# Nanobody design against an Actinomadura DUF6406 domain-containing protein

Target sequence: MAVHNVVLQRNMQRQTEYARFMAPHARDTGDPRGPEVTLVTVVNGDENRHVLHRGDRFSVGEETWQVDRAELIGDTDWAVYLNRVA

Starting nanobody, numbered sequentially along the chain: QVQLQESGGGLVQAGGSLRLSCAASGRTSSIYLMGWFRQAPGKEREFVAAVEWSDGIRYNADSVKGRFTISRDNAKNTVSLQMNSLKPEDTAVYYCAASNRNVFFPRFINYWGQGTQVTVSS

A model of the two together, with the target as the first chain:
């Protein structure tokens, strides 16, 4: 399967032909999987919210994506690393 | 090494449009992301828009969604920023930026342009 490594940062939206991805929130909850991420996808105007940790999968249309990891950067920023797995 | 040259800045009335361009020269094969930051007086440099160099997938800041469109011209190693519906709040120096990595934070940018002033009058 093709793997696409993508990084979503705070205040950043990724725009493809049919979908938009963003990570509007991330925080440390003490979970051993690392920070909790709120990820929002918009497909043909339909918005879906996902609360995810490292290793969790989610769908964008017919694509399957997985959270590789999330990093909190200082007090205010974050980066969420995503891979397309299918 | 990579050199970045911006053009297209200037003065425009609120509601107007401008198109910025940035040409990359040199060893551009190392570029992963290319795009724009802006800095208003007294503020930190903030992300505006970026494009993946290889496939043209676009990224934008929340504050410019629907108003600014980044595009890539493969033939000329150029990215452009079409800025529509400009507001006084968009007044800033706009910096072209290129990253050899898949992150686009100022401290990880490998190459900066010199900046071009955009001023939006009310």
């Amino acid at each position: 399967m093709a793997v696409h490594n993508v990084v979503l940062q705070r205040n950043m939206q990724r725009q493809t032909e049919y979908a938009r991805f963003m990570a509007p929130h991330a925080r440390d909850t003490g979970d051993p999987r690392g920070p909790e991420v709120t990820l929002v996808t918009v497909v043909n105007g339909d918005e879906n919210r996902h609360v995810l940790h490292r290793g969790d999968r989610f769908s964008v249309g017919e694509e399957t994506w997985q959270v590789d990891r999330a990093e909190l950067i200082g007090d205010t920023d974050w980066a969420v690393y995503l891979n397309r797995v299918a | 090494q990579v050199q970045l040259q911006e053009s297209g800045g200037g003065l425009v009335q609120a509601g107007g449009s401008l198109r910025l361009s940035c040409a990359a020269s040199g060893r551009t094969s190392s570029i992963y992301l290319m795009g724009w930051f802006r800095q208003a007086p007294g503020k930190e440099r903030e992300f505006v828009a970026a494009v993946e160099w290889s496939d043209g997938i676009r990224y934008n800041a929340d504050s410019v969604k629907g108003r600014f469109t980044i595009s890539r011209d493969n033939a000329k190693n150029t990215v452009s920023l079409q800025m529509n519906s400009l507001k006084p709040e968009d007044t800033a120096v706009y910096y072209c930026a290129a990253s050899n990595r898949n992150v686009f934070f100022p401290r990880f940018i490998n190459y900066w342009g010199q900046g071009t002033q955009v001023t939006v009058s009310s």

All structures and outcomes here are computed, and no experiment has confirmed them.

## CDR2 and CDR3

What is the expected affinity change for I57V/R58E/R101A/F105L, relative to the starting design? A large predicted decrease. The binder's Phe105, in CDR3, lies against target Gln9, Ile73 and Asp77, but the smaller leucine reaches only Gln9. Binder Asn102 also leaves target Val7. The other mutated positions keep their contacts or have none, so the lost ring is a plausible but unproven cause.

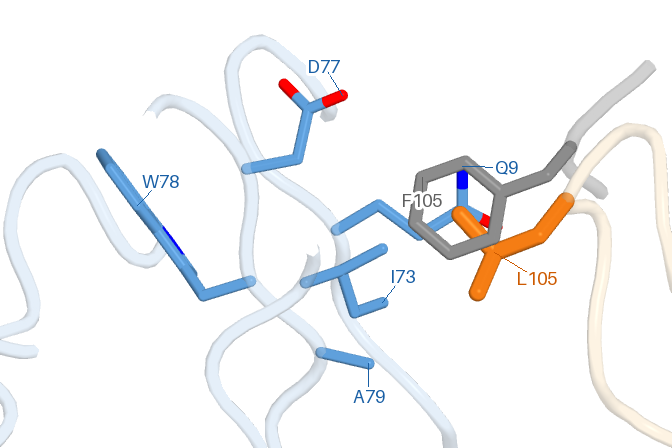
F105L near target Gln9, Ile73 and Asp77, with the old side chain gray, the new one orange and target residues blue. The close-ups each come from a single predicted structure, whose polar contacts are dashed; some don't hold up in repeat predictions, and the text doesn't count them.

Which should bind more strongly, E52W/N102W/V103Y/F104Q or the running best? The running best, by a wide predicted margin. Binder Glu52 forms a salt bridge with target Arg14, while binder Asn102 and Val103 touch target Val7, and the backbone of binder Phe104 hydrogen-bonds to target Gln9. The variant cannot be placed reliably, perhaps because it removes a charge partner and crowds Val7 with large rings.

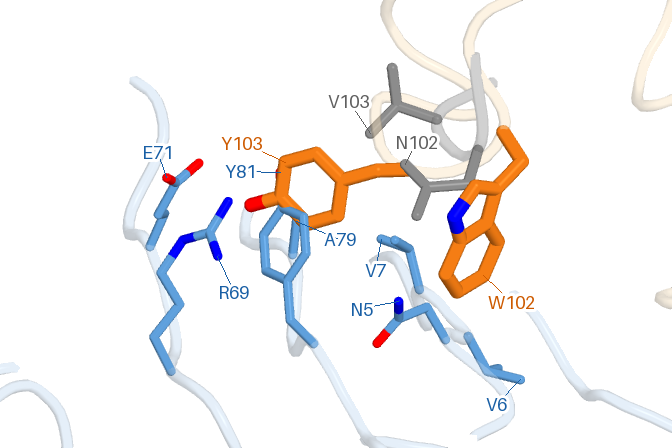
N102W/V103Y overlaid on the earlier pose, near target Asn5, Val7 and Tyr81.

Is it true that Y59V/F104E would impair recognition of the target? Yes, severely, in the prediction. The binder's Tyr59, in CDR2, covers target Met12 and Arg14 and hydrogen-bonds to the arginine. Valine has neither that reach nor a hydroxyl, and glutamate puts a charge beside target Gln9. No dependable binding arrangement emerges, and either mutation could be responsible.

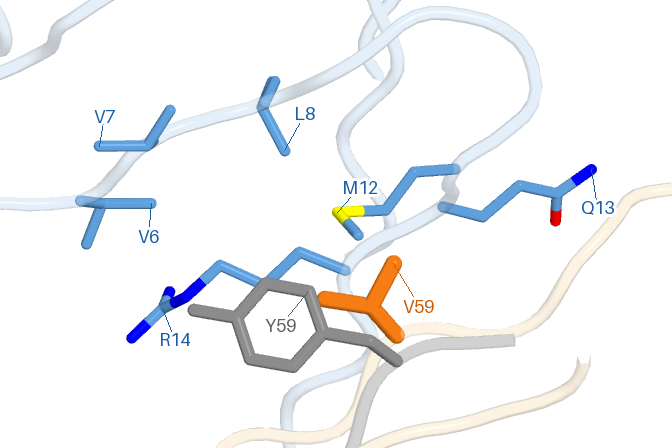
Y59V overlaid on the earlier pose, near target Met12, Gln13 and Arg14.

Would R101G/V103R make the binder worse or better? Better, as modelled. Binder position 101 makes no lasting contact as arginine or glycine. At 103, arginine keeps valine's contact with target Val7 and extends to target Tyr81, although binder Phe105 loses target Asp77. The longer reach may explain the gain, but glycine could also help the loop bend. This design becomes the running best.

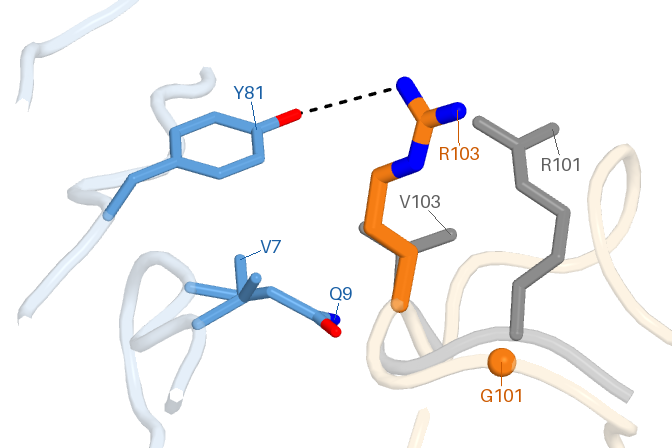
V103R/R101G with target Val7, Gln9 and Tyr81.

## Around target Arg14 and Thr16

How is affinity expected to change with Y32L/E52I/I57T/F104L? The prediction is a steep fall. In the running best, Tyr32 of CDR1 hydrogen-bonds to the backbone of target Asn5, and Glu52 pairs with target Arg14. Their nonpolar replacements can do neither. Threonine also adds polarity where binder Ile57 meets target Arg14 and Thr16, while Phe104 only grazes the target. The variant's placement is too uncertain to apportion blame.

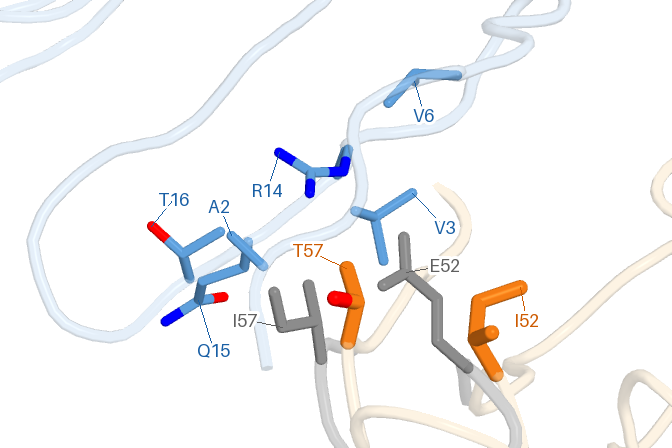
I57T/E52I near target Val3, Arg14 and Thr16.

How does I57V rank against the running best in predicted binding? They look about equivalent. Valine rests against target Arg14 and Thr16 just as isoleucine does, suggesting that a short, branched, nonpolar side chain suffices at this CDR2 position. The running best keeps Ile57.

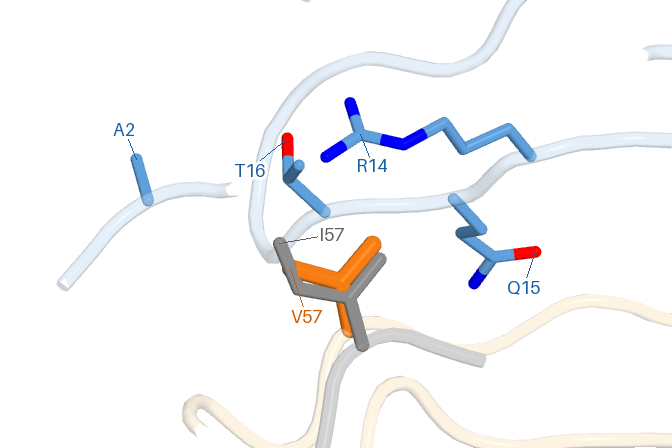
I57V beside target Arg14, Gln15 and Thr16.

## Along CDR3

True or false: N100R would impair recognition? False; predicted recognition stays about steady. Neither asparagine nor arginine at binder position 100 holds a contact with the target, so the added charge apparently finds no partner. The mutation is not kept.

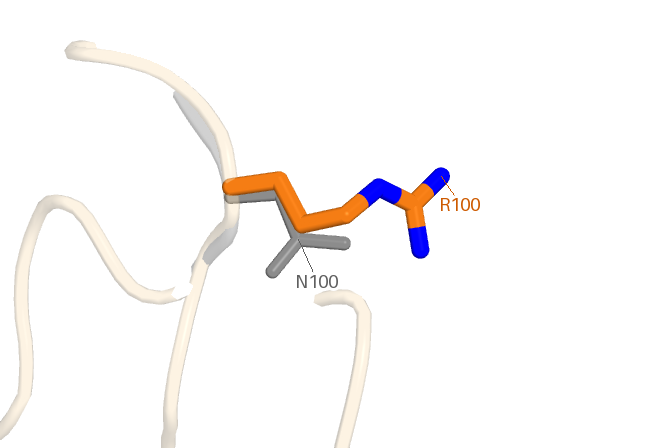
N100R, with no target residue close enough to draw.

Would F105E make binding worse or better? Much worse, by prediction. Here the binder's Phe105 sits against target Gln9 and Ala79, and with glutamate the complex has no trustworthy arrangement. This lone mutation shows that the position matters. A carboxylate probably suits the partly nonpolar patch poorly, especially with target Asp77 nearby.

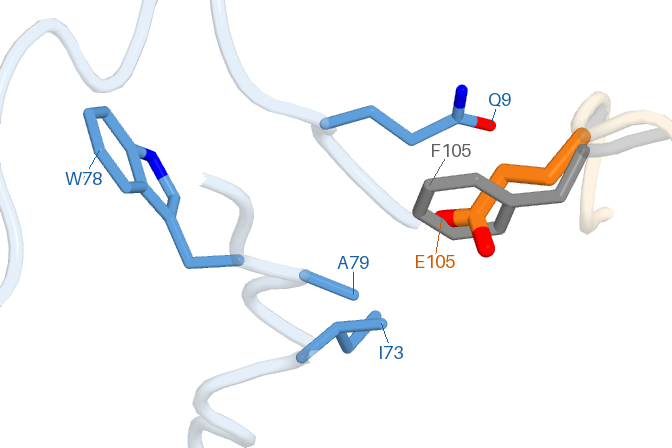
F105E overlaid on the earlier pose, near target Gln9, Ile73 and Ala79.

What affinity change is expected from F108D? A predicted increase. Neither residue at binder position 108 steadily touches the target. However, binder Arg103 gains a salt bridge with target Glu71, and binder Phe105 regains target Asp77. The effect seems indirect, perhaps through the shape of CDR3. Asp108 joins the running best.

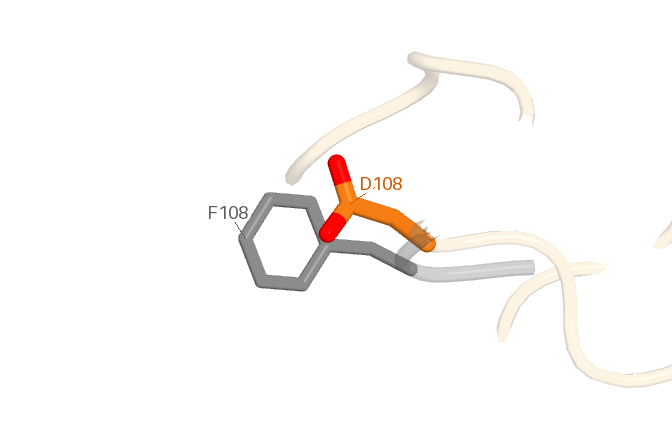
F108D, with no target residue near enough to show.

Which should bind more strongly, L33V/I57T/R103L/N110D or the running best? The running best is predicted to be far stronger. Leucine at binder 103 still meets target Val7 and Tyr81, but loses arginine's salt bridge to Glu71 and hydrogen bond to Tyr81. Binder Thr57 keeps target Arg14 but not Thr16, and binder Glu52 loses its bridge to Arg14. Positions 33 and 110 stay out of contact. The losses may add up across both loops.

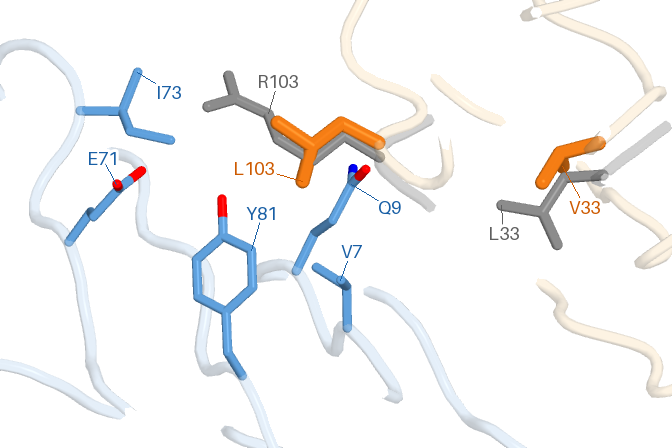
R103L/L33V with target Val7, Glu71 and Tyr81.

Is it true that N100R/G101A/R103T/F105L would impair recognition? Yes, predicted recognition declines. Binder Thr103 touches target Val7 and Tyr81 without arginine's polar bonds. Binder Leu105 keeps target Gln9, adding a backbone hydrogen bond, and Ile73, but loses Asp77 and Ala79. Positions 100 and 101 remain out of contact. Binder Arg107 takes over the bridge to target Glu71, which may soften the loss.

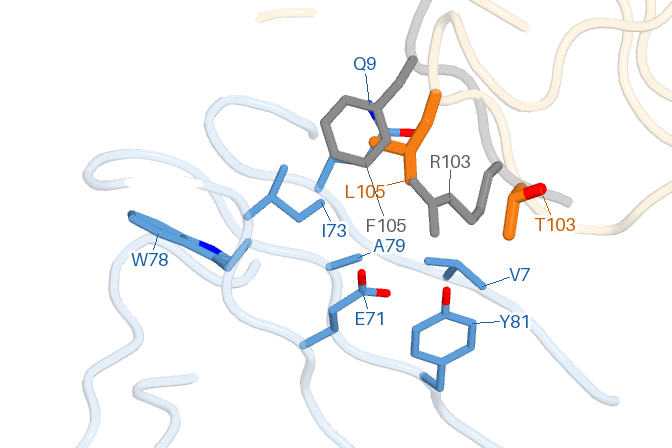
F105L/R103T near target Gln9, Glu71, Ile73 and Tyr81.

## Across the three binding loops

Would Y32R/I57V/N100R/I109F make the binder worse or better? Better, according to the prediction. Binder Tyr32 by now only brushes target Asn5, whereas arginine hydrogen-bonds to its backbone. Val57 keeps isoleucine's contacts, and positions 100 and 109 make none. Binder Phe104 settles against target Gln9 and Met12, though binder Glu52 loses its bridge to target Arg14. I57V and N100R were each neutral earlier, which points toward Y32R or I109F without isolating either. All four mutations enter the running best.

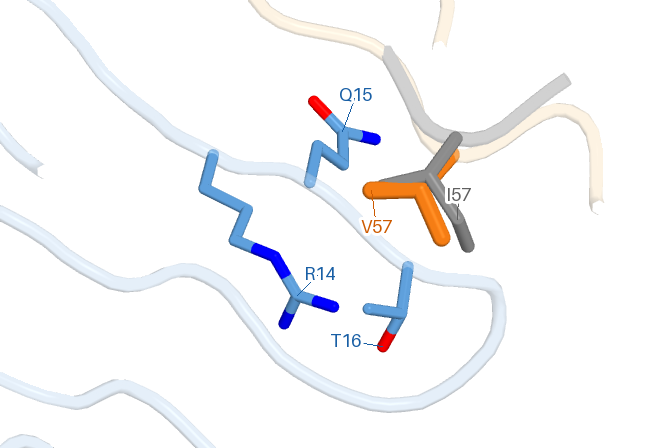
I57V alongside target Arg14, Gln15 and Thr16.

What is the expected affinity change for Y59I/N102Q? A predicted decrease. Binder Ile59 still covers target Met12 and Arg14 but cannot make tyrosine's hydrogen bond to Arg14. Binder Gln102 keeps target Val7 yet loses asparagine's hydrogen bonds to target Asn5, perhaps because it is too long. The return of binder Glu52's salt bridge does not appear to compensate.

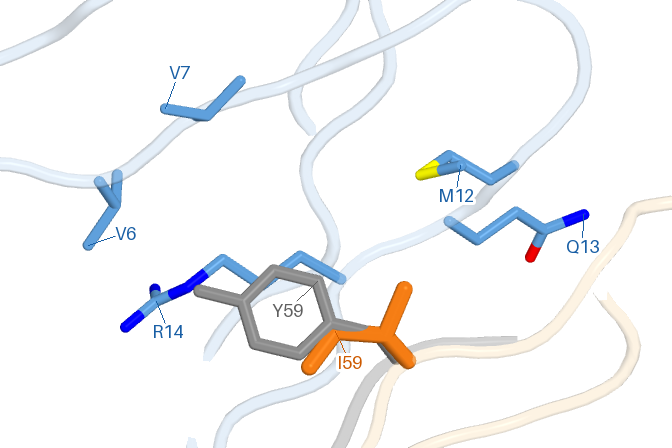
Y59I near target Met12, Gln13 and Arg14.

How does E52S/V57D/F104Y/F105N rank against the running best? Its predicted binding is far weaker. Binder Glu52 has little contact to lose, but Val57 lies on target Arg14 and Thr16, Phe104 on target Gln9 and Met12, and Phe105 on target Gln9, Ile73 and Asp77. Making all of these more polar may undermine close packing, though the variant's position is too uncertain to tell.

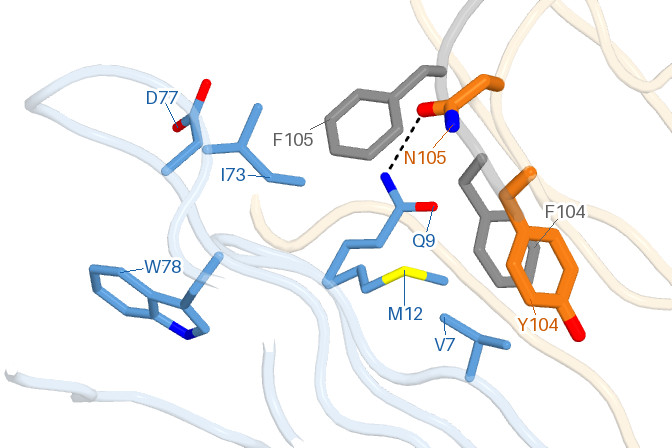
F104Y/F105N near target Gln9, Met12, Ile73 and Asp77.

True or false: R32Y/R103K/F105L/D108S would impair recognition? True, and the predicted loss is large. Binder Tyr32 touches target His4 in place of arginine's bond to Asn5. Binder Lys103 keeps target Tyr81 but loses Val7 and Glu71, so positive charge alone does not preserve the bridge here. Binder Leu105 merely skims target Gln9. Ser108 makes no contact but may undo aspartate's indirect benefit.

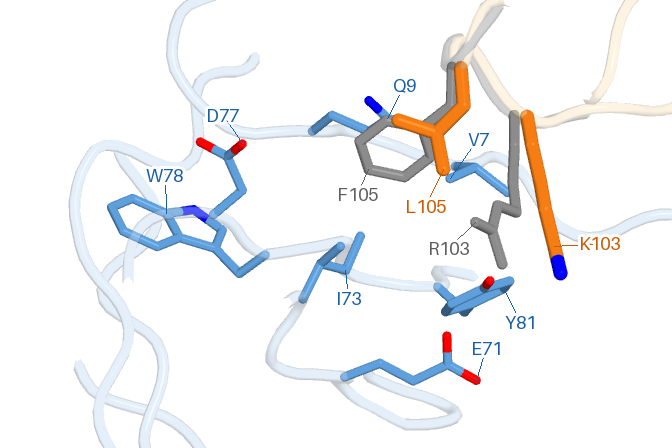
R103K/F105L near target Val7, Gln9, Glu71 and Tyr81.

Would Y59F/N102R/R103Y/F105L leave binding worse or better? Far worse, as computed. The mutations remove the binder side chains that bond to target Arg14, Asn5 and Glu71, and shrink the one lying on target Ile73. The model finds no convincing fit, so their separate costs are unknown.

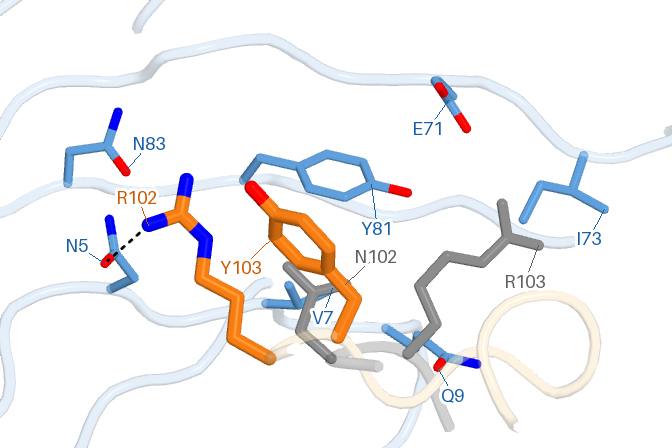
R103Y/N102R overlaid on the earlier pose, near target Asn5, Val7, Glu71 and Tyr81.

How is affinity expected to change with R32H/F104W? It is predicted to drop. Binder His32 touches target His4 and loses arginine's bond to Asn5. Binder Trp104 still meets target Gln9 and Met12, and trades a hydrogen bond with Gln9 for one with target Val7's backbone. Meanwhile binder Tyr59 leaves Met12, and binder Arg103 no longer rests on Val7 or target Tyr81. The larger ring may gain contact at its neighbors' expense.

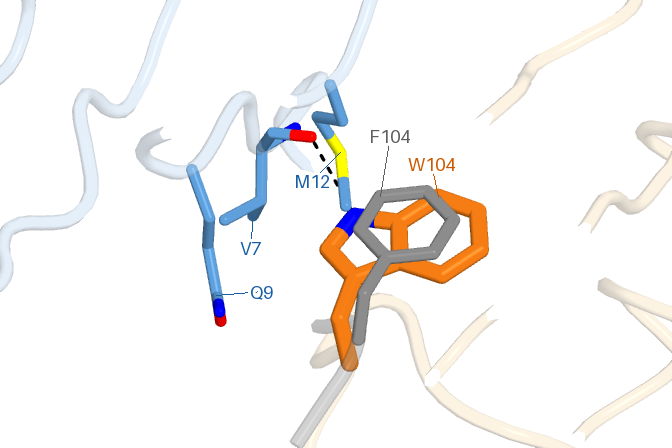
F104W with target Val7, Gln9 and Met12.

Which should bind more strongly, V57G or the running best? The running best, by a large predicted margin. Binder Val57 fits against target Arg14 and Thr16, while glycine hardly reaches Arg14. Binder Arg32 also loses target Asn5, and binder Arg103 loses target Val7, despite a new bridge from binder Asp55 to Arg14. Without this side chain, CDR2 may loosen and let the whole interface shift.

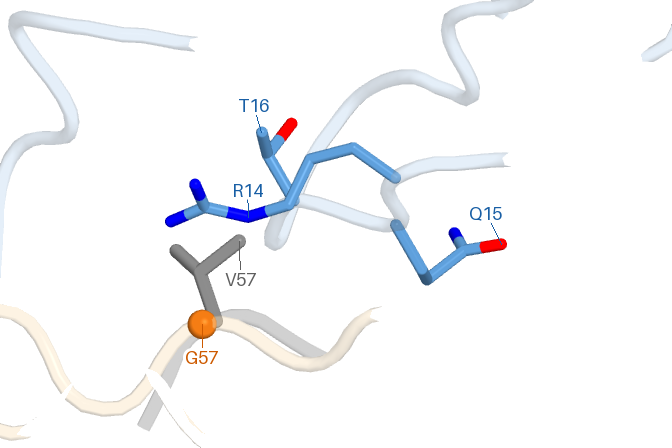
V57G beside target Arg14, Gln15 and Thr16.

## What this target wants

The overall best design carries Y32R/I57V/N100R/R101G/V103R/F108D/I109F. It is predicted to bind far better than the starting design, with a confidently modelled interface.

Final sequence: QVQLQESGGGLVQAGGSLRLSCAASGRTSSIRLMGWFRQAPGKEREFVAAVEWSDGVRYNADSVKGRFTISRDNAKNTVSLQMNSLKPEDTAVYYCAASRGNRFFPRDFNYWGQGTQVTVSS

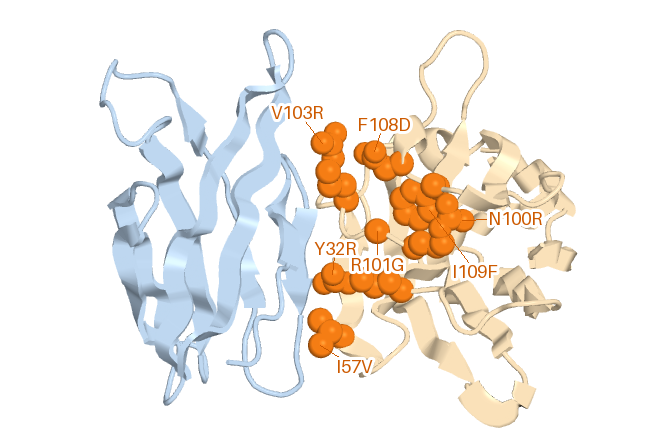
The final complex, with the target pale blue, the binder pale orange and side chains that differ from the start as orange spheres.

The predictions favor a binder that holds the target's Met12 to Thr16 stretch with CDR2 and the adjoining framework. Binder Arg58 and Asn60 pair backbone to backbone with target Gln15 and Gln13, and binder Phe47 touches target Met12. Position 57 does best with valine or isoleucine, and 59 with tyrosine, which combines a broad ring with a hydrogen bond. The salt bridge from binder Glu52 appears dispensable.

In CDR3, the predictions favor Asn102 for bonding to target Asn5, Arg103 for spanning target Val7, Tyr81 and Glu71, and phenylalanines at 104 and 105 for the surface around target Gln9, Met12 and Ile73. Binder Asp108 seems to help indirectly, and Arg32 in CDR1 supplies a bond to target Asn5's backbone.

The clearest things to avoid are glycine at binder position 57 and glutamate at 105, each a large predicted loss by itself. Replacing binder Tyr59, Asn102, Arg103 or Phe104, or putting leucine at 105, also looks unfavorable, although that evidence comes only from combined mutations.